Scientist: The target is bacterial large ribosomal subunit protein uL24: MKLRKGDKVQIMKGKDRVRKTKKGEKMTKGNQGKVVSVSPEKSRLIVEGLNMRFKHIRPKREGEKGQRVELPTSISVANVMLVCPKCNKTARVGYRLLDSDIKGKKKVRICKKCGEAID

The starting binder is this nanobody: EVQLVESGGGVVQPGRSLRLSCAASGFTVSDYLMHWVRQAPGKGLEWIGNIDTDGTTLYNPSLKSLVTISRDDSTNTLYLQMNSLRAEDTAIYYCARFEFPDGPDDDDTVYWGKGTLVTVSS

The two are predicted to dock like this:
Amino acid sequence: MKLRKGDKVQIMKGKDRVRKTKKGEKMTKGNQGKVVSVSPEKSRLIVEGLNMRFKHIRPKREGEKGQRVELPTSISVANVMLVCPKCNKTARVGYRLLDSDIKGKKKVRICKKCGEAID
Amino acid sequence: EVQLVESGGGVVQPGRSLRLSCAASGFTVSDYLMHWVRQAPGKGLEWIGNIDTDGTTLYNPSLKSLVTISRDDSTNTLYLQMNSLRAEDTAIYYCARFEFPDGPDDDDTVYWGKGTLVTVSS
């Protein structure tokens, strides 16, 4: 998975895509937020403040039937793009192998728009 | 035998602060995603926020400026700090262990605490 915890991302699809702020300012490119959880095996992630959906939760207490609670839910990585910390634009993530000895060595992530390392 | 026991509730005046505790047994809290949830009289459950295994917190946007979640791994205890309490903060507060919902309805086990009542009253 190219995205990591702590990255700033923008929703490219779904209900959070274009939204006014609470002060009435219009967001022209959809909502942005910080990645707070990743599930690489499922190619999904949780973004702070985005994709709030109701989940049915069974309460343990006292004869209550299951209730719905609004929670952040996971978003497919296919529906978000990195907001590059260097150029502040939405961009795809690439990799650059660290030079010299490539065998078993590190990759750094790069912004495909500005070419800067983002790790 | 997972157990969660909340404490620190009671009657408090508006404008005051309160810290709730959640003592966990049967598991190590730093190994799991832990949540605070509340239920006001006559209302549904409201998610307050959570703390992940690495200490990262996430909050309900409507409460973000009013609450802080933390934990003490040496005592296996989760905390909820609440500030500037108002009458609408009157509720039973629960700590809970459950995973982030993952796309389609999944059927994760939810472990609830017993709840602690907070009454904000002048």
């Amino acid at each position: 998975m190219k995205l990591r915890k702590g990255d700033k991302v923008q929703i490219m699809k779904g209900k959070d895509r274009v939204r006014k702020t609470k002060k009435g300012e219009k967001m022209t490119k959809g909502n942005q937020g910080k990645v707070v959880s990743v599930s690489p095996e499922k190619s999904r992630l949780i973004v702070e403040g985005l994709n709030m959906r109701f989940k049915h939760i069974r309460p343990k207490r006292e004869g209550e039937k299951g209730q719905r609670v609004e929670l952040p839910t996971s978003i497919s990585v296919a529906n978000v793009m990195l907001v590059c910390p260097k150029c502040n634009k939405t961009a795809r993530v690439g990799y650059r192998l660290l030079d010299s000895d490539i065998k078993g060595k590190k990759k750094v992530r790069i912004c495909k728009k500005c070419g800067e390392a983002i790790d | 035998e997972v157990q969660l026991v909340e404490s620190g509730g009671g009657v408090v005046q508006p404008g005051r602060s309160l810290r709730l505790s959640c003592a966990a047994s049967g598991f190590t809290v730093s190994d799991y995603l832990m949540h605070w949830v509340r239920q006001a009289p006559g209302k549904g459950l409201e998610w307050i926020g959570n703390i992940d295994t690495d200490g990262t917190t996430l909050y309900n946007p409507s409460l973000k400026s009013l609450v802080t979640i933390s934990r003490d791994d040496s005592t296996n205890t989760l905390y909820l700090q609440m500030n500037s309490l108002r009458a609408e903060d009157t509720a039973i507060y629960y700590c809970a262990r459950f995973e982030f919902p993952d796309g389609p309805d999944d059927d994760d086990t939810v472990y609830w605490g017993k709840g602690t009542l907070v009454t904000v009253s002048s």

Where do they meet?

Colleague: Mostly along the target's strands. The structures and effects on binding are all predictions, plausible guesses rather than measurements. Numbering is sequential along each chain, with no antibody scheme.

In the binder's CDR3, F98, F100 and P101 together cover target I46, K55, I57, L71 and T73, while D102 and D107 pair with target K42 and R58. CDR2 lies near target K5 and V36, and framework residues Q39, L45, W47 and W112 meet the region around target I57, Q67 and V69.

Scientist: What happens with P101→D and D102→E?

Colleague: That step is computed to be strongly unfavorable. P101 rests against target K55, L71 and T73, and D102 forms a salt bridge with target K42, but the variant cannot be placed reliably. Trading a rigid, nonpolar ring for a charge may disturb the loop, though either swap could be responsible. The starting design remains our baseline, the best so far.

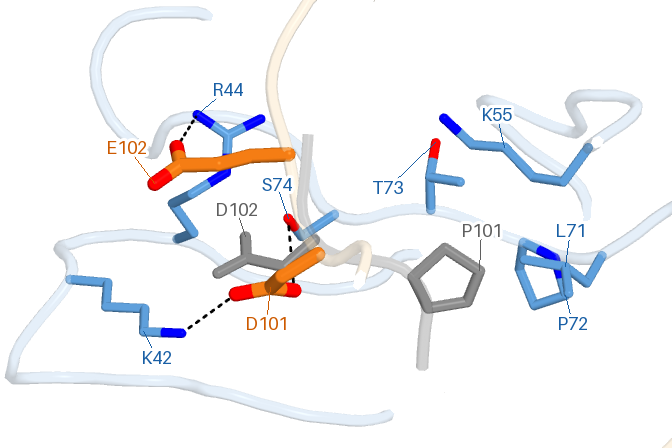
P101→D and D102→E near target K42, K55, L71 and T73, with old side chains gray, new ones orange and target residues blue. These views use one predicted model apiece and draw its polar contacts as dashes; some don't hold up in repeat predictions, and the text doesn't count them.

Scientist: How about F100→W with D107→T?

Colleague: Together they are computed to be neutral, so the baseline stays. Tryptophan leans on target I46 just as phenylalanine does, while threonine gives up the salt bridge to target R58. Binder F98 trades target I57 for K55, and binder L45 loses target V69. The R58 bridge seems dispensable here.

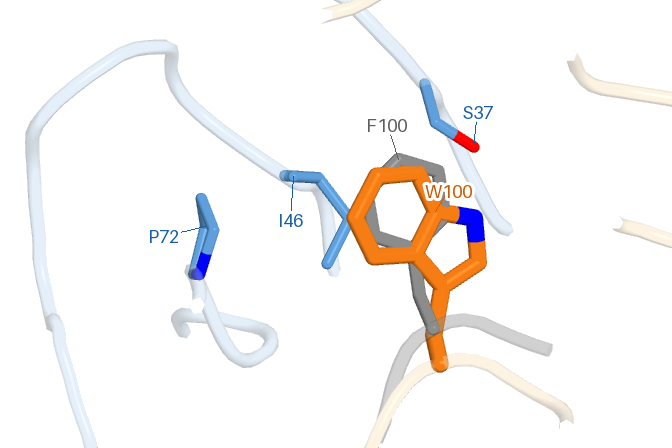
F100→W beside target S37, I46 and P72.

Scientist: And F100→L with P101→G?

Colleague: This pair is computed to be unfavorable by a wide margin and is dropped. The original rings cover target I46, K55, L71 and T73, whereas the variant has no trustworthy placement. A smaller side chain next to a flexible glycine might leave the loop poorly shaped for that surface.

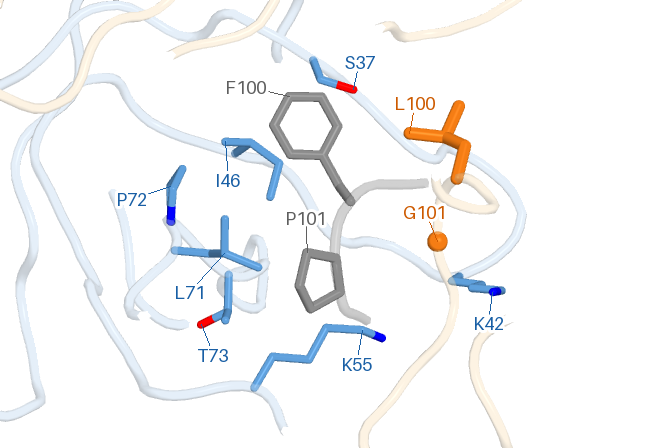
F100→L and P101→G laid onto the earlier pose, near target I46, K55, L71 and T73.

Scientist: What does F98→L do alone?

Colleague: It is computed to be unfavorable, so F98 stays. The phenylalanine touches target I57 and L71. With leucine the binding arrangement is too uncertain to read contacts from, but being hydrophobic is apparently not enough at this position.

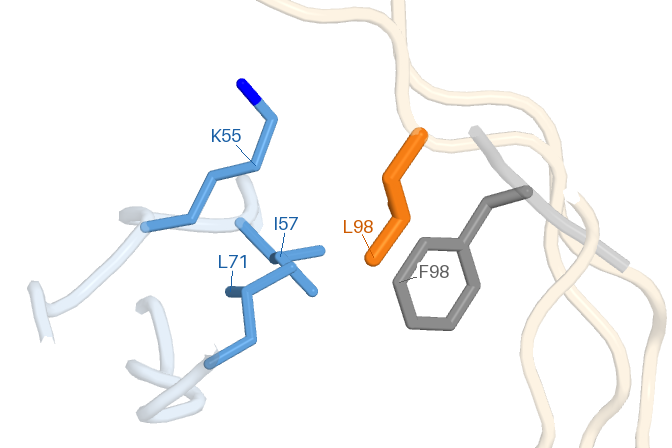
F98→L with target K55, I57 and L71.

Scientist: What about D52→N and G103→E?

Colleague: This step is computed to be favorable and becomes the baseline. In CDR2, D52 only grazes target K5 and S37, whereas N52 hydrogen-bonds to target S37 and S39 and nestles against I46. An amide can donate hydrogen bonds as well as accept them, which may suit those serines.

The binder also repositions. Its T53 bonds to target S39, its L33 meets target I46, and its D31 makes a backbone hydrogen bond to target K42. In exchange, binder L58 leaves target E48 and P72, and binder K64 loses its salt bridge to that glutamate. Position 103 makes no lasting contact either way, so N52 is the likelier cause, though it is not isolated.

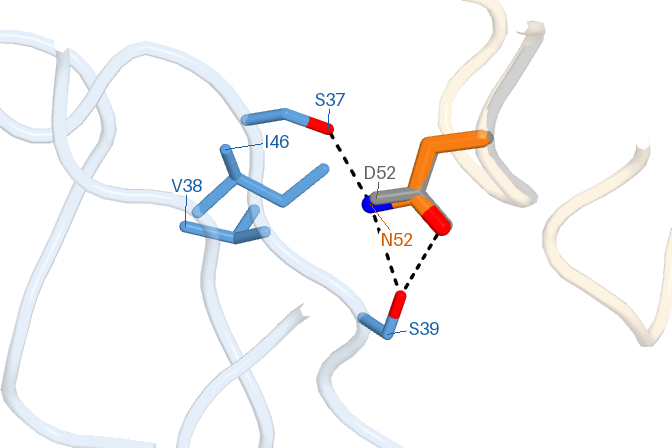
D52→N near target S37, S39 and I46, with the old binder laid onto the new pose.

Scientist: From there, how do T56→F and F98→Q fare?

Colleague: They are computed to be unfavorable and are not kept. F56 lies against target K5 and V36 but lacks threonine's hydrogen bond to that lysine. Q98 bonds to the backbone of target P72, replacing the ring's contacts with target I57 and L71. The binder moves, its V110 reaching target K55 and its D54 leaving target S37. Lost polar bonds or lost nonpolar cover could each explain the cost.

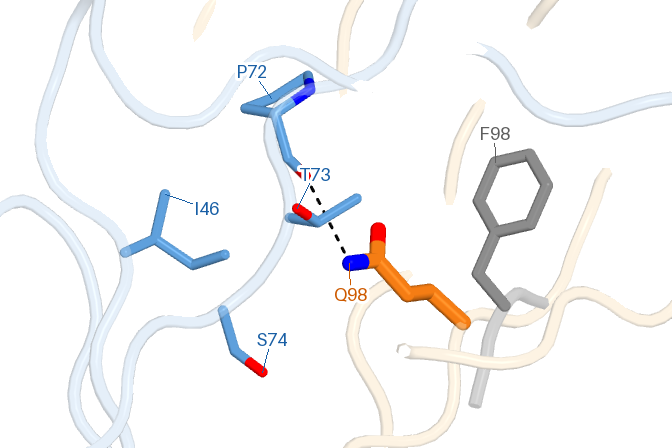
F98→Q near target I46, P72 and T73, with the old binder laid onto the new pose.

Scientist: What comes of Y32→E with N50→L?

Colleague: The combination is computed to be favorable, and both swaps join the baseline. In CDR1, Y32 hardly reaches target K42, while E32 forms a salt bridge with it. In CDR2, N50 only brushes target P72, while L50 settles against both I46 and P72, although binder L58 loses I46. Charge pairing and nonpolar contact plausibly both help, but their shares cannot be separated.

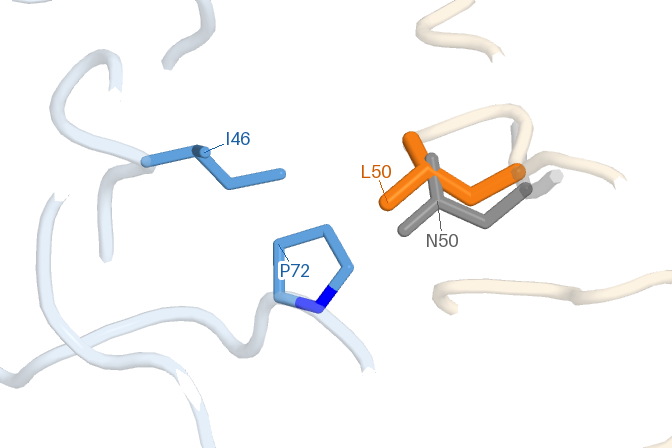
N50→L beside target I46 and P72.

Scientist: And D54→G with F100→Y?

Colleague: That is computed to be strongly unfavorable, leaving the baseline as it is. D54 hydrogen-bonds to target S37 and the backbone of V38, and glycine keeps neither bond. F100, which by now lies on target K55, L71 and T73, gives way to a tyrosine making a backbone hydrogen bond to target R44. In the altered pose, binder L33 and F98 reach target T73, but binder T56 loses target K5 and S37, and binder N52 loses target I46. Loosening CDR2 may be the problem, though this step alone cannot tell.

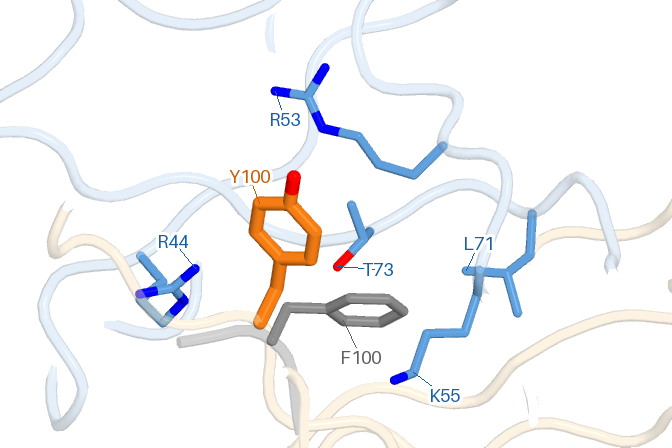
F100→Y among target R44, R53, K55, L71 and T73.

Scientist: What does E99→D do?

Colleague: It is computed to be neutral, and E99 stays. Neither acid at this CDR3 position engages the target consistently, so shortening it presumably changes little.

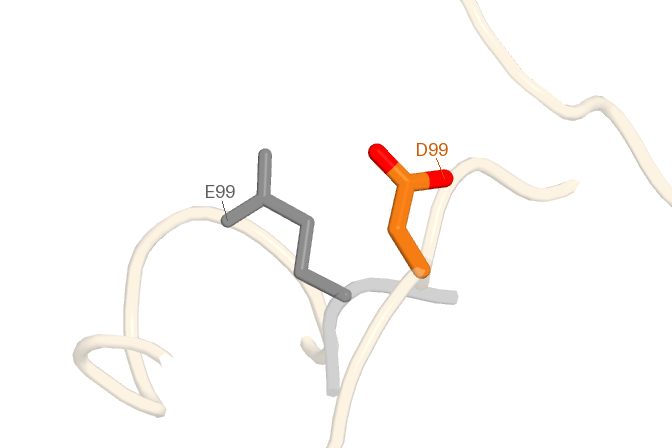
E99→D, with no target residue close enough to be drawn.

Scientist: How about T53→S with F100→Y?

Colleague: This also is computed to be neutral and is not adopted. Serine retains a hydroxyl and the hydrogen bond to target S39, and tyrosine covers target K55, L71 and T73 as phenylalanine does. Since Y100 is tolerated here, D54→G looks the likelier source of the earlier large loss.

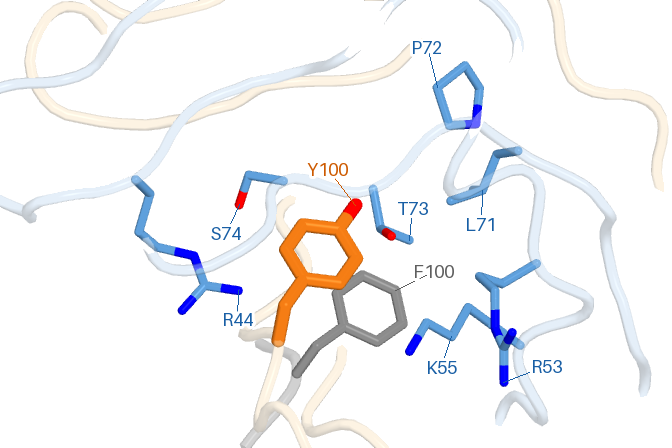
F100→Y near target R44, K55, L71 and T73.

Scientist: What about E99→W?

Colleague: That swap is computed to be very unfavorable and is discarded. Unlike the glutamate, tryptophan reaches target K42 and R44. But the binder is displaced: its L33 leaves target I46, its L50 leaves target P72, and its Q39 loses a hydrogen bond to target Q67. Although binder L58 picks up P72, the bulky ring seems to cost better contacts than it brings.

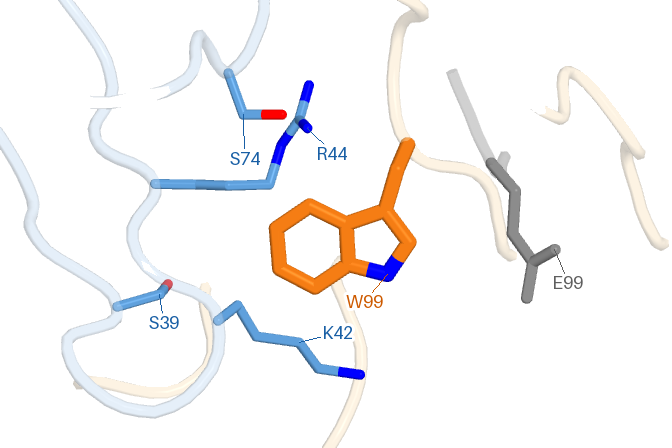
E99→W with target S39, K42, R44 and S74.

Scientist: And V29→I together with F100→Y?

Colleague: The effect is computed to be negligible, so the baseline holds. Position 29, in CDR1, stays off the target with either residue. Y100 keeps target K55 and T73 while losing L71, which again suggests some latitude in the choice of ring.

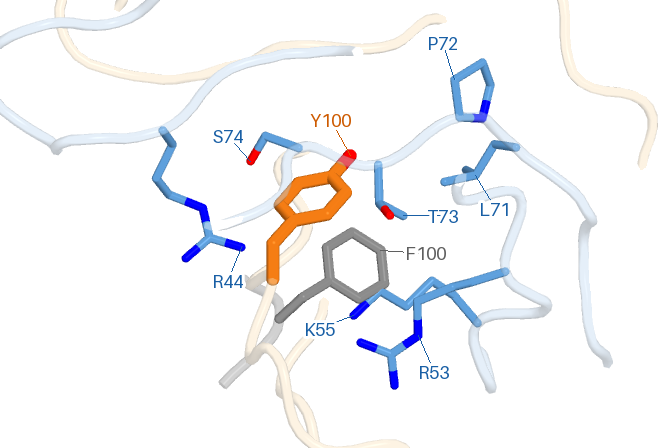
F100→Y alongside target R53, K55, L71 and T73.

Scientist: What happens with D54→T and T56→V?

Colleague: They are computed to be strongly unfavorable and are set aside. In the baseline, D54 bonds to target S37 and the V38 backbone, and T56 bonds to target K5. No dependable arrangement emerges for the variant. Removing the carboxylate at 54 and the hydroxyl at 56 plausibly undoes that polar network.

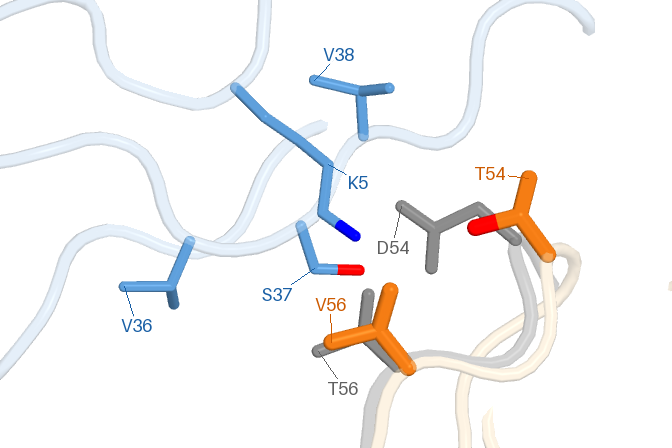
D54→T and T56→V laid onto the earlier pose, near target K5, V36, S37 and V38.

Scientist: How do L50→Y and T109→Y compare?

Colleague: The step is computed to be unfavorable, so neither is kept. Y50 still touches target I46 and P72. In CDR3, Y109 skims target R58, whereas T109 has no regular partner. Binder D107 gains contact with that arginine, and binder L58 loses target V36. Tyrosine might fit less well at 50, but the contacts do not clearly explain the result.

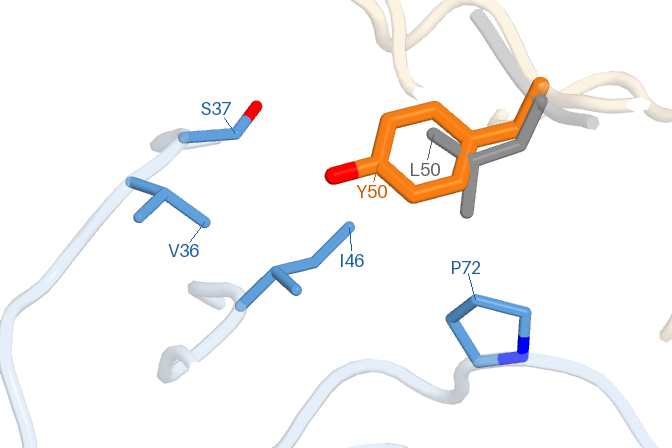
L50→Y near target V36, S37, I46 and P72.

Scientist: What about L33→V with L50→F?

Colleague: This pair is computed to be heavily unfavorable, and both leucines stay. Each touches target I46 in the baseline, but the shorter V33 falls out of contact and F50 merely brushes target P72. Binder N52 also loses I46, and both it and binder T53 lose their bonds to target S39. New contacts with target P72, R44 and R53 form elsewhere, apparently without compensating. The fit around I46 may support the neighboring hydrogen bonds.

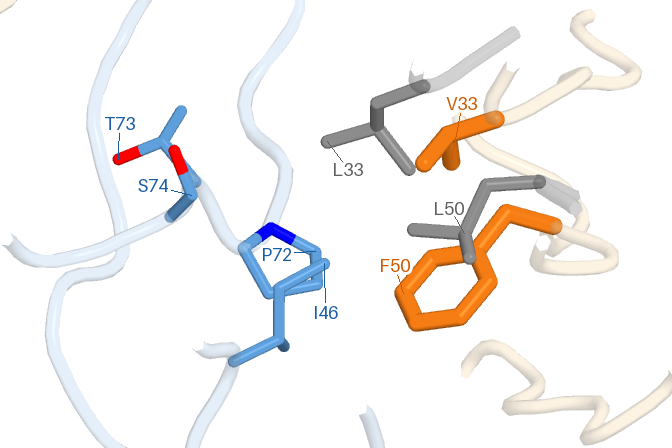
L33→V and L50→F with target I46, P72, T73 and S74.

Scientist: And V29→I by itself?

Colleague: It is computed to be neutral and is not carried forward. Neither side chain holds on to the target. That also suggests it masks no real effect of F100→Y when the two are paired.

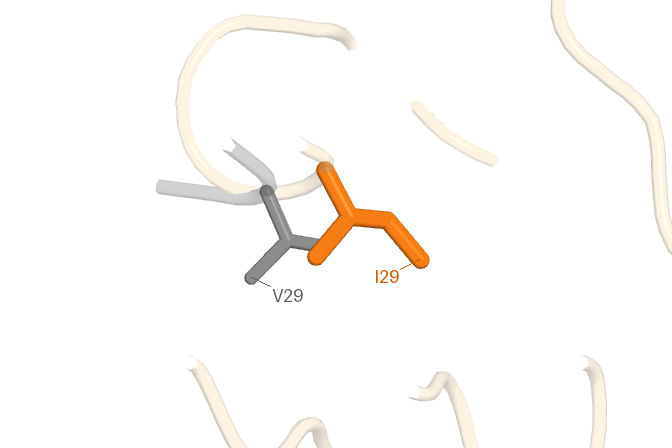
V29→I, with no target residue near enough to show.

Scientist: What does F98→M do?

Colleague: It is computed to be favorable and enters the baseline. F98 touches target I57, V69 and L71, while M98 keeps only L71, so the contacts do not explain the gain. A flexible, unbranched, nonpolar chain may fit where branched leucine or polar glutamine does not, although those swaps come on earlier baselines, and glutamine with another change.

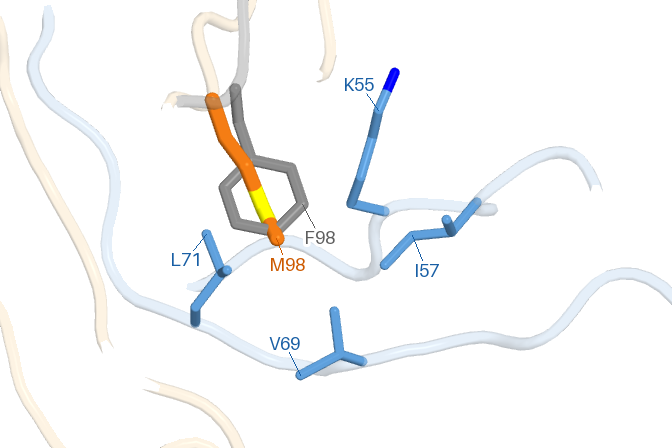
F98→M beside target K55, I57, V69 and L71.

Scientist: Which design comes out best overall?

Colleague: The one carrying Y32→E, N50→L, D52→N, F98→M and G103→E: EVQLVESGGGVVQPGRSLRLSCAASGFTVSDELMHWVRQAPGKGLEWIGLINTDGTTLYNPSLKSLVTISRDDSTNTLYLQMNSLRAEDTAIYYCARMEFPDEPDDDDTVYWGKGTLVTVSS

It is computed to be far more favorable than the start, with moderate confidence in the predicted interface.

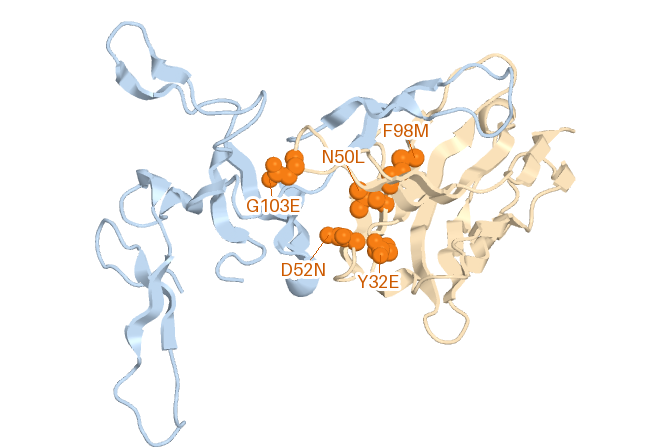
The whole final complex, with the target pale blue, the binder pale orange and side chains that differ from the start as orange spheres.

Scientist: So what does this target want from a binder?

Colleague: The predictions favor a polar CDR2 against target K5 and S37 through S39, with an amide at binder position 52, hydroxyls at 53 and 56, and aspartate at 54. Beside it, they favor leucines at 33 and 50 over the target's I46 and P72 patch, methionine at 98 against target L71, and an aromatic ring at 100 over target K55 and T73, with P101 retained. Acids suit the surrounding positive charges: binder E32, D102 and D108 pair with target K42, R44 and K55, respectively. Framework Q39, L45, W47 and W112 extend the modelled interface toward target I57, Q67 and P72.

The predictions argue against leucine at 98 and tryptophan at 99. With less certainty, because those swaps come in pairs, they also argue against stripping CDR2's hydrogen-bonding groups, shortening L33, putting a ring at 50 or glutamine at 98, and replacing P101. They favor side chains that preserve the fit around target S37, S39 and I46 over ones that add contact at its expense.